# Minibinder design against a Mesorhizobium NIPSNAP domain protein

The target is a NIPSNAP domain-containing protein from an unclassified Mesorhizobium; the sequence used may be just one domain of it.

Target sequence: MTGVVVIQIHHLRSGAEADFAGNFETDAVPVLIGASGRLLGAFITEHAENSFPRLPVRLSENVFIAVTGFDSPEAHASYEAAVAASPQWQAADVTWRTETLRLTPTSQSLLR

Starting minibinder, 73 residues: GEKEMTLEEIKEKIKEAPLEEAEKIFEEYMKHYQVSIYNRLIKYLRENFSDEETKEILVKIIETIYNDLSKNQ

Computed backbone of the complex, before any changes:
């Protein structure tokens, strides 16, 4: 079985970050769990000063980032379909672009 | 304030470091993003992937965030 890690970046209107994160937890996470997915991390933009050493971080953007894990590409597809069908997960007013990347680690000798 | 590291410099640092150090570099990067709900990412990666795969995923996360935000430039 090859696990899948998914990164999803939602670009938000300024000030919508906390409400969007709360709605994600309430409305998207149950769908994720129902599709046998796992929430690995959820992040919103922090407007604090960059730390030492200076890292290439873009602090002017307002984003919600979800990192999720699935046991298979099929489980990820089931989640995507379920979210698309969910009337409860409607974030259109505050989201203007979403970027999704799927990462498939392929060292199968180390999994199982 | 010193000079900002490039994306390629971070990728190299993570790839060359032992996993524990690579994880600290990743955590420093992610400090600029407030944890809003839940973070078990490092634990999950350690349990399911090799050290090298884990470092590749951490690099890919930083790269994805960096490149996506650059699209608005």
């Amino acid at each position: 079985m090859t696990g899948v890690v998914v990164i999803q970046i939602h670009h938000l209107r300024s000030g919508a970050e906390a409400d969007f994160a709360g709605n994600f937890e309430t409305d998207a996470v149950p769908v994720l769990i129902g599709a046998s997915g796992r929430l690995l991390g959820a992040f919103i933009t922090e407007h604090a000063e960059n730390s030492f050493p200076r890292l290439p971080v873009r602090l002017s953007e307002n984003v919600f980032i979800a990192v999720t894990g699935f046991d298979s590409p099929e489980a990820h597809a089931s989640y995507e379909a379920a979210v698309a069908a969910s009337p409860q997960w409607q974030a259109a007013d505050v989201t203007w672009r979403t970027e999704t990347l799927r990462l498939t680690p392929t060292s199968q000798s180390l999994l199982r | 304030g010193e000079k900002e590291m490039t994306l390629e410099e971070i990728k190299e640092k993570i790839k060359e470091a032992p996993l524990e150090e690579a994880e600290k570099i990743f955590e420093e990067y992610m400090k600029h993003y407030q944890v809003s709900i839940y973070n078990r990412l490092i634990k999950y990666l350690r349990e399911n992937f090799s050290d090298e795969e884990t470092k590749e995923i951490l690099v890919k996360i930083i790269e994805t965030i960096y490149n996506d935000l650059s699209k608005n430039q």

The site is a largely hydrophobic β-sheet surface and its neighboring loops. One binder strand pairs with the sheet's edge, around target Leu40 to Glu46, while the binder's fourth helix lies across target Val5, Ile7, Ile9 and His11.

All structures and outcomes here come from computed predictions of the interface, not from measurements. Each design modifies the template, meaning the best sequence so far, and is compared with it.

## 1. Q34V, L45F and I61N

Together, these substitutions score far below the starting template. Originally, binder Gln34 pairs with the backbone of target Ile44, binder Leu45 in the third helix grazes target Val5, and binder Ile61 in the fourth packs against target Ile7. The variant cannot be placed reliably, so its contacts are unknown. Polar asparagine against a hydrophobic sheet is a plausible liability, but the effects cannot be separated.

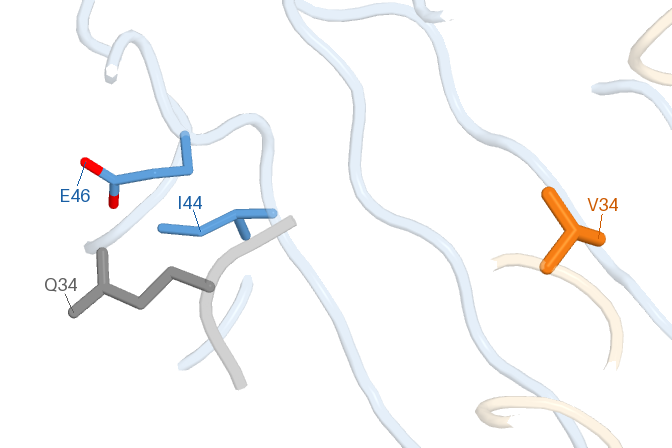
Q34V laid onto the earlier pose near target Ile44 and Glu46, with the old side chain gray, the new one orange and target residues blue. Only one of the repeated predictions is pictured each time, with dashes for its possible hydrogen bonds; a bond that most other predictions lack is treated as absent in the text.

## 2. D68S

D68S is predicted to stabilize the complex greatly, and becomes the template. Binder Asp68, in the fourth helix, hydrogen bonds to target His11 and forms a salt bridge with target Arg97, but sits close to the negative target Glu99. Serine gives up the salt bridge and hydrogen bonds to both His11 and Glu99. Replacing a repulsion with a hydrogen bond probably helps, although contacts also shift around binder Tyr33.

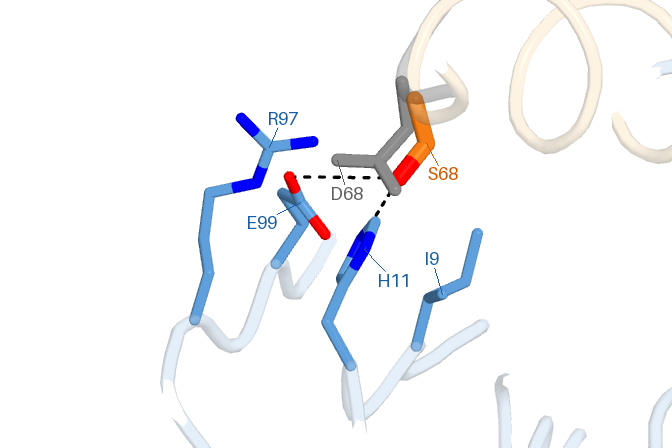
D68S beside target Ile9, His11, Arg97 and Glu99.

## 3. Q34F, E56D and Q73H

This combination scores above the template and replaces it. On the binder strand, Gln34 pairs with target Ile44 and touches target Glu46. Phenylalanine instead packs against the target's hydrophobic Phe43, Ile44 and Ile65, while binder Val35 takes over the backbone pairing.

In the fourth helix, the shorter Asp56 keeps glutamate's contact with target Pro105 and adds hydrogen bonds to target Thr106. At the binder's tip, Gln73 only brushes target Ser60, and histidine finds no lasting partner. Either the new packing or the new hydrogen bonds could account for the gain.

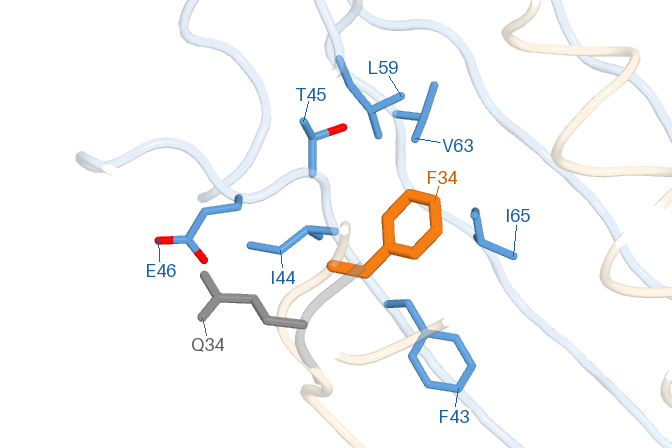
Q34F among target Phe43, Ile44, Glu46 and Ile65, with the old binder laid onto the new pose.

## 4. F34Q, N39V and S70G

These substitutions are predicted to destabilize the complex severely. Binder Gln34 reclaims the backbone bond to target Ile44 from binder Val35, and the aromatic packing disappears. Further along the strand, binder Asn39 rests on target Phe43, whereas valine only skims target Leu40 and Gly41. Binder loop position 70 has little contact as either serine or glycine. The losses along the strand are the likelier cause.

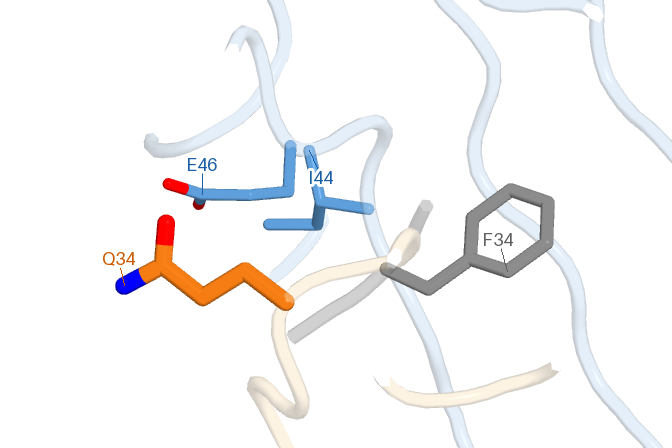
F34Q near target Ile44 and Glu46, with the old binder laid onto the new pose.

## 5. E4N

With E4N, the design scores level with the template, which stays. Binder Glu4, in the N-terminal loop, has no persistent contact, and asparagine merely grazes target Pro53 and Arg54. The charge here appears to matter little.

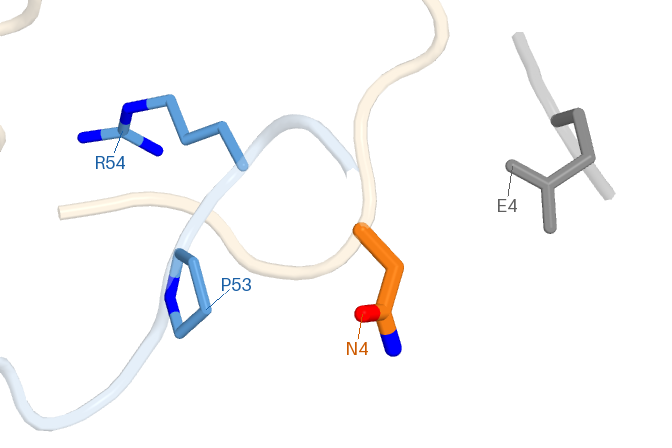
E4N near target Pro53 and Arg54, with the old binder laid onto the new pose.

## 6. K71E

K71E leaves the predicted stability essentially unchanged and is not kept. Binder Lys71, in the C-terminal loop, has no regular partner. Glutamate forms a salt bridge with target Arg97 but also approaches target Glu99, so attraction and repulsion may cancel.

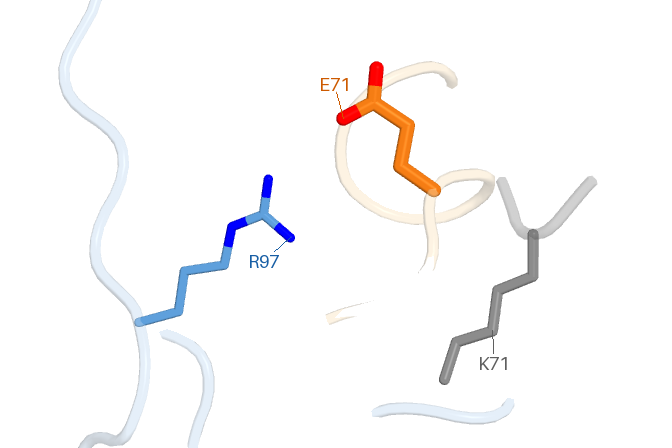
K71E near target Arg97, with the old binder laid onto the new pose.

## 7. F34Q, Y38R and K71E

The design carrying all three scores below the template. Binder position 34 again trades hydrophobic packing for a backbone bond to target Ile44. On the same strand, Arg38 keeps tyrosine's backbone pairing with target Ala42 but loses its packing on target Leu39 and Leu40. Binder Glu71, like the lysine, makes no sustained contact this time. Either missing ring could explain the decline.

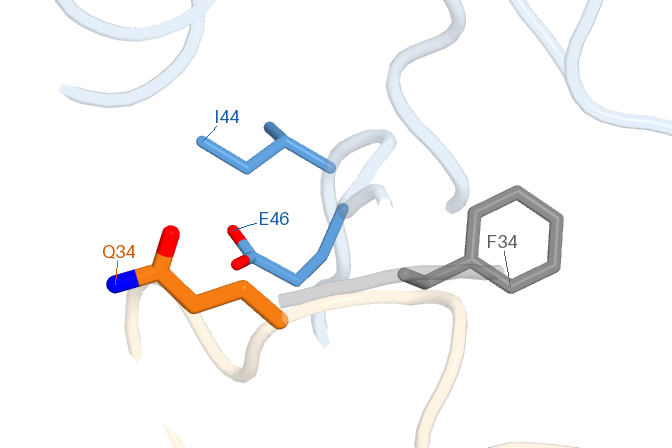
F34Q beside target Ile44 and Glu46, with the old binder laid onto the new pose.

## 8. F34Q

On its own, F34Q is predicted to destabilize the complex. Glutamine pairs with target Ile44 and touches target Glu46, but does not replace the ring's packing against target Phe43, Ile44 and Ile65. Binder Tyr33 and Val35 lose their backbone bonds to target Glu46 and Ile44, respectively, and renewed contacts with target Pro56 do not compensate. This reversal isolates a benefit from binder Phe34, probably through both hydrophobic burial and the way the strands align.

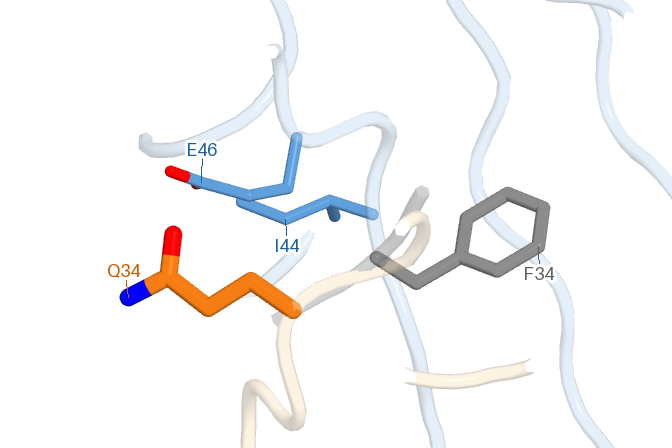
F34Q alone, near target Ile44 and Glu46, with the old binder laid onto the new pose.

## 9. S36K

Changing the binder strand by S36K gives a design that scores below the template. Serine and lysine both lie against target Phe43, so the contacts do not explain the difference. A long, charged side chain may be harder to accommodate there.

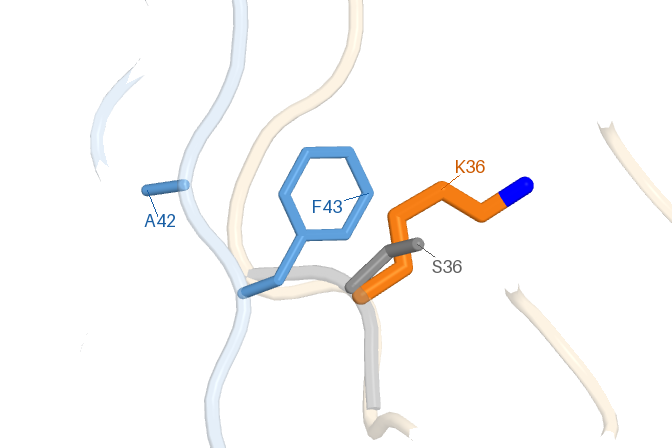
S36K beside target Ala42 and Phe43.

## 10. S36W, I37D and K71H

A large destabilization of the complex is predicted for this set. Binder Ile37 pairs with the backbone of target Ala42 and packs against target Ala42, Ile44 and Phe64. Aspartate loses all of this, only brushing target Leu40 and Phe43, and binder Val35 also loses its pairing. Binder Trp36 touches target Phe43 as serine does, while binder His71 gains a hydrogen bond to target Arg58. A charge in a hydrophobic strand position is the leading suspect, though tryptophan's bulk may contribute.

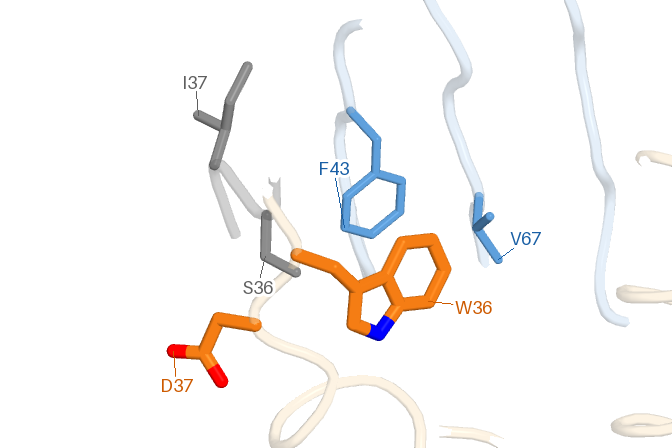
I37D and S36W near target Phe43 and Val67, with the old binder laid onto the new pose.

## 11. R40P, Y44F and F49N

This design scores below the template. Binder Arg40, just past the strand, makes a backbone hydrogen bond with target Leu40; proline, which has no backbone NH, only packs there. In the third helix, binder Phe44 preserves tyrosine's contacts with target Arg38 and Leu40. In the following loop, Asn49 loses phenylalanine's packing on target Val5 and Pro105. The lost bond and the lost packing are both plausible costs.

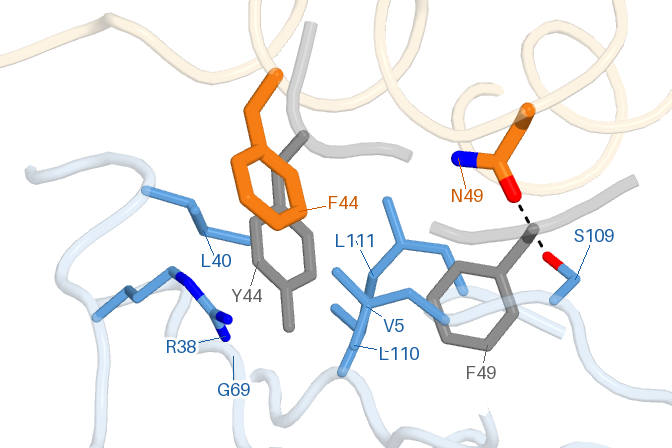
Y44F and F49N near target Val5, Arg38, Leu40 and Leu111.

## 12. F34M, F49K and S68D

The three together score about even with the template, which is retained. Binder Met34 covers the same hydrophobic patch as phenylalanine and also reaches target Thr45. Binder Lys49 exchanges packing on target Val5 and Pro105 for a hydrogen bond to the backbone of target Gly3. Binder Asp68 restores both the salt bridge to target Arg97 and the repulsion with target Glu99.

Given design 2, a penalty for aspartate might be expected. The other substitutions may offset it, or serine's advantage may depend on the surrounding sequence.

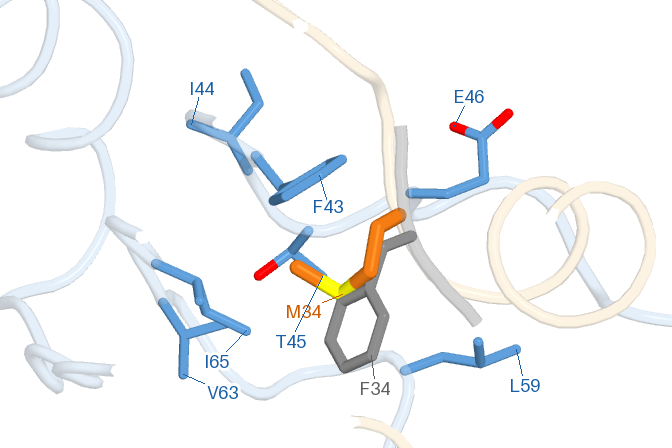
F34M among target Phe43, Ile44, Thr45 and Ile65.

## 13. F34R, V35L and Y44K

These substitutions are predicted to destabilize the complex sharply. The binder shifts: its Arg34 leaves the hydrophobic patch and pairs with the backbone of target Glu46, while its Leu35 makes only glancing contacts. Valine's backbone bond to target Ile44 passes to binder Ser36, and binder Ile37 loses its bond to target Ala42. Binder Lys44 keeps tyrosine's contact with target Leu40 but not with target Arg38. The strand seems to slip out of register, perhaps because arginine suits the patch poorly.

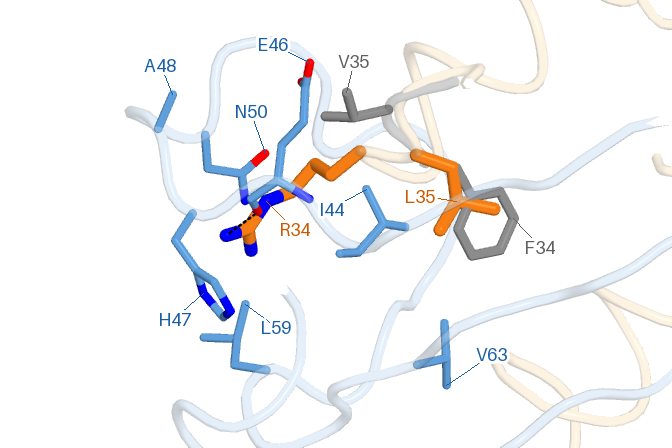
F34R and V35L near target Ile44, Glu46, Leu59 and Val63.

## 14. S68L

S68L scores below the template. Leucine packs against target Ile9 and Glu99 but cannot make serine's hydrogen bonds to target His11 and Glu99. Covering this polar spot with a hydrocarbon side chain probably costs more than the packing returns.

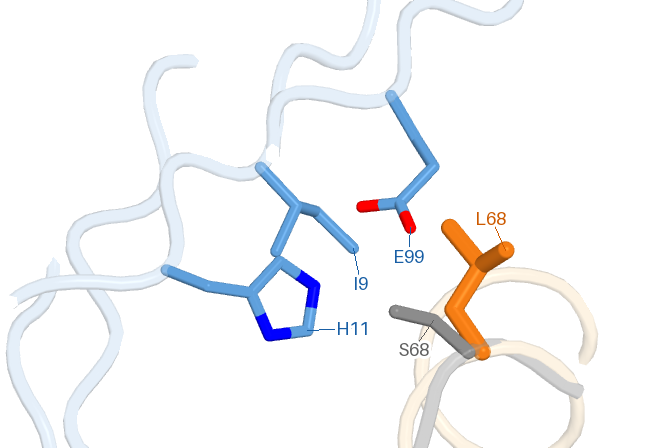
S68L beside target Ile9, His11 and Glu99.

## 15. N39Y

No appreciable change in stability is predicted for N39Y, so the template stands. At the end of the binder strand, both asparagine and tyrosine rest on target Phe43, and the larger side chain finds no additional partner.

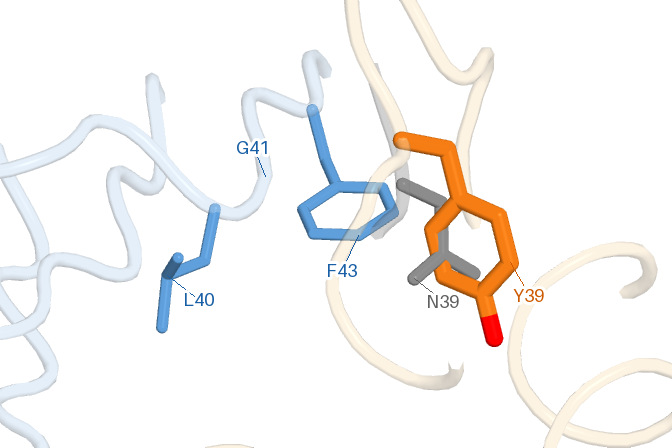
N39Y near target Leu40, Gly41 and Phe43.

## 16. Y38F

Y38F scores on a par with the template and is not carried forward. On the binder strand, phenylalanine keeps both the packing on target Leu39 and Leu40 and the backbone pairing with target Ala42. Tyrosine's hydroxyl appears dispensable.

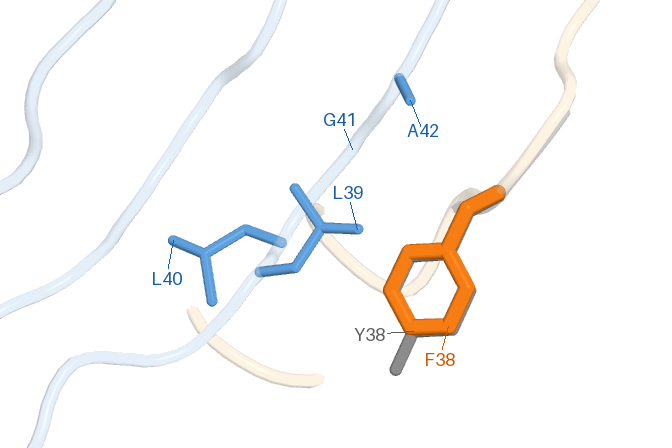
Y38F beside target Leu39, Leu40, Gly41 and Ala42.

## 17. N39L, R40I and L41R

The resulting design scores far below the template. The pose shifts, and binder Leu39 loses asparagine's contact with target Phe43. Binder Ile40 packs on target Leu40 and Val67 but lacks arginine's backbone bond to Leu40. At the start of the third helix, binder Arg41 keeps its own backbone bond to target Leu40 while losing leucine's packing. Disrupting this strand-to-helix junction may unseat the binder, though no single substitution can be blamed.

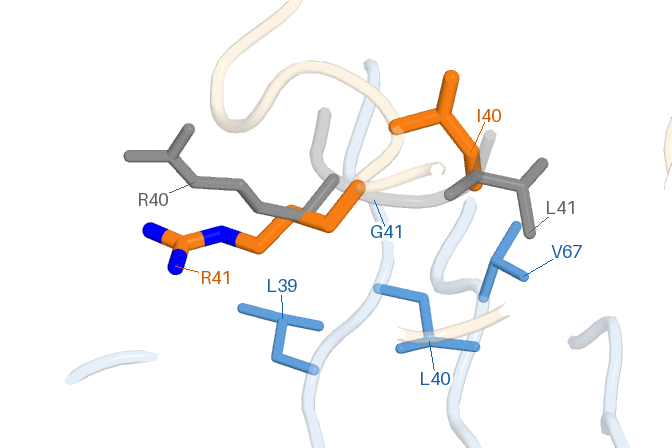
R40I and L41R near target Leu39, Leu40, Gly41 and Val67.

## What this target wants from a binder

Design 3 is the best overall. It carries Q34F, E56D, D68S and Q73H, and scores far above the starting sequence, with a confidently predicted interface.

Final sequence: GEKEMTLEEIKEKIKEAPLEEAEKIFEEYMKHYFVSIYNRLIKYLRENFSDEETKDILVKIIETIYNSLSKNH

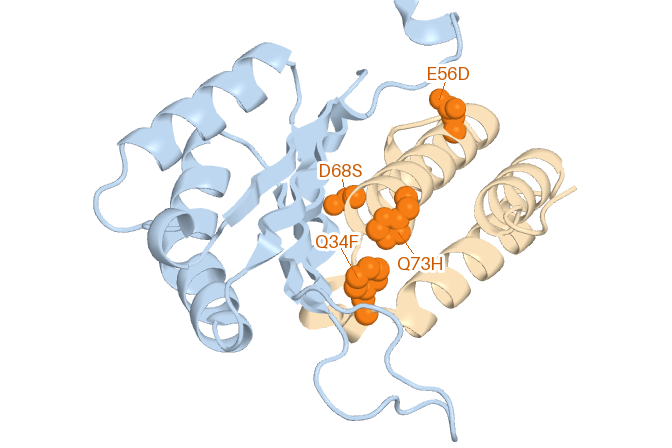
The final complex, with the target pale blue, the binder pale orange and side chains that differ from the start as orange spheres.

The predictions favor a binder strand that extends the target's sheet, with backbone bonds from binder Tyr33, Val35, Ile37, Tyr38, Arg40 and Leu41 to target Glu46, Ile44, Ala42 and Leu40. Binder position 34 does best with a large hydrophobic side chain against target Phe43 and Ile65: phenylalanine, or possibly methionine. Serine is preferred to lysine at binder position 36, and either tyrosine or phenylalanine serves at 38. Hydrophobic residues at binder positions 37 and 41 also look worth keeping, though they are changed only in combination.

In the modelled fourth helix, binder Ile57, Ile61, Thr64 and Ile65 cover the surface around target Val5, Ile7 and Leu103, and binder Asp56 and Lys60 hydrogen bond to target Thr106. Binder position 68 favors a small, neutral hydrogen-bonding side chain beside target His11 and Glu99. Binder positions 4 and 71 tolerate the single substitutions tried.

The predictions argue against glutamine at binder position 34 and leucine at 68. Less directly, they warn against charges at the strand's hydrophobic positions and against combinations that break its backbone pairing.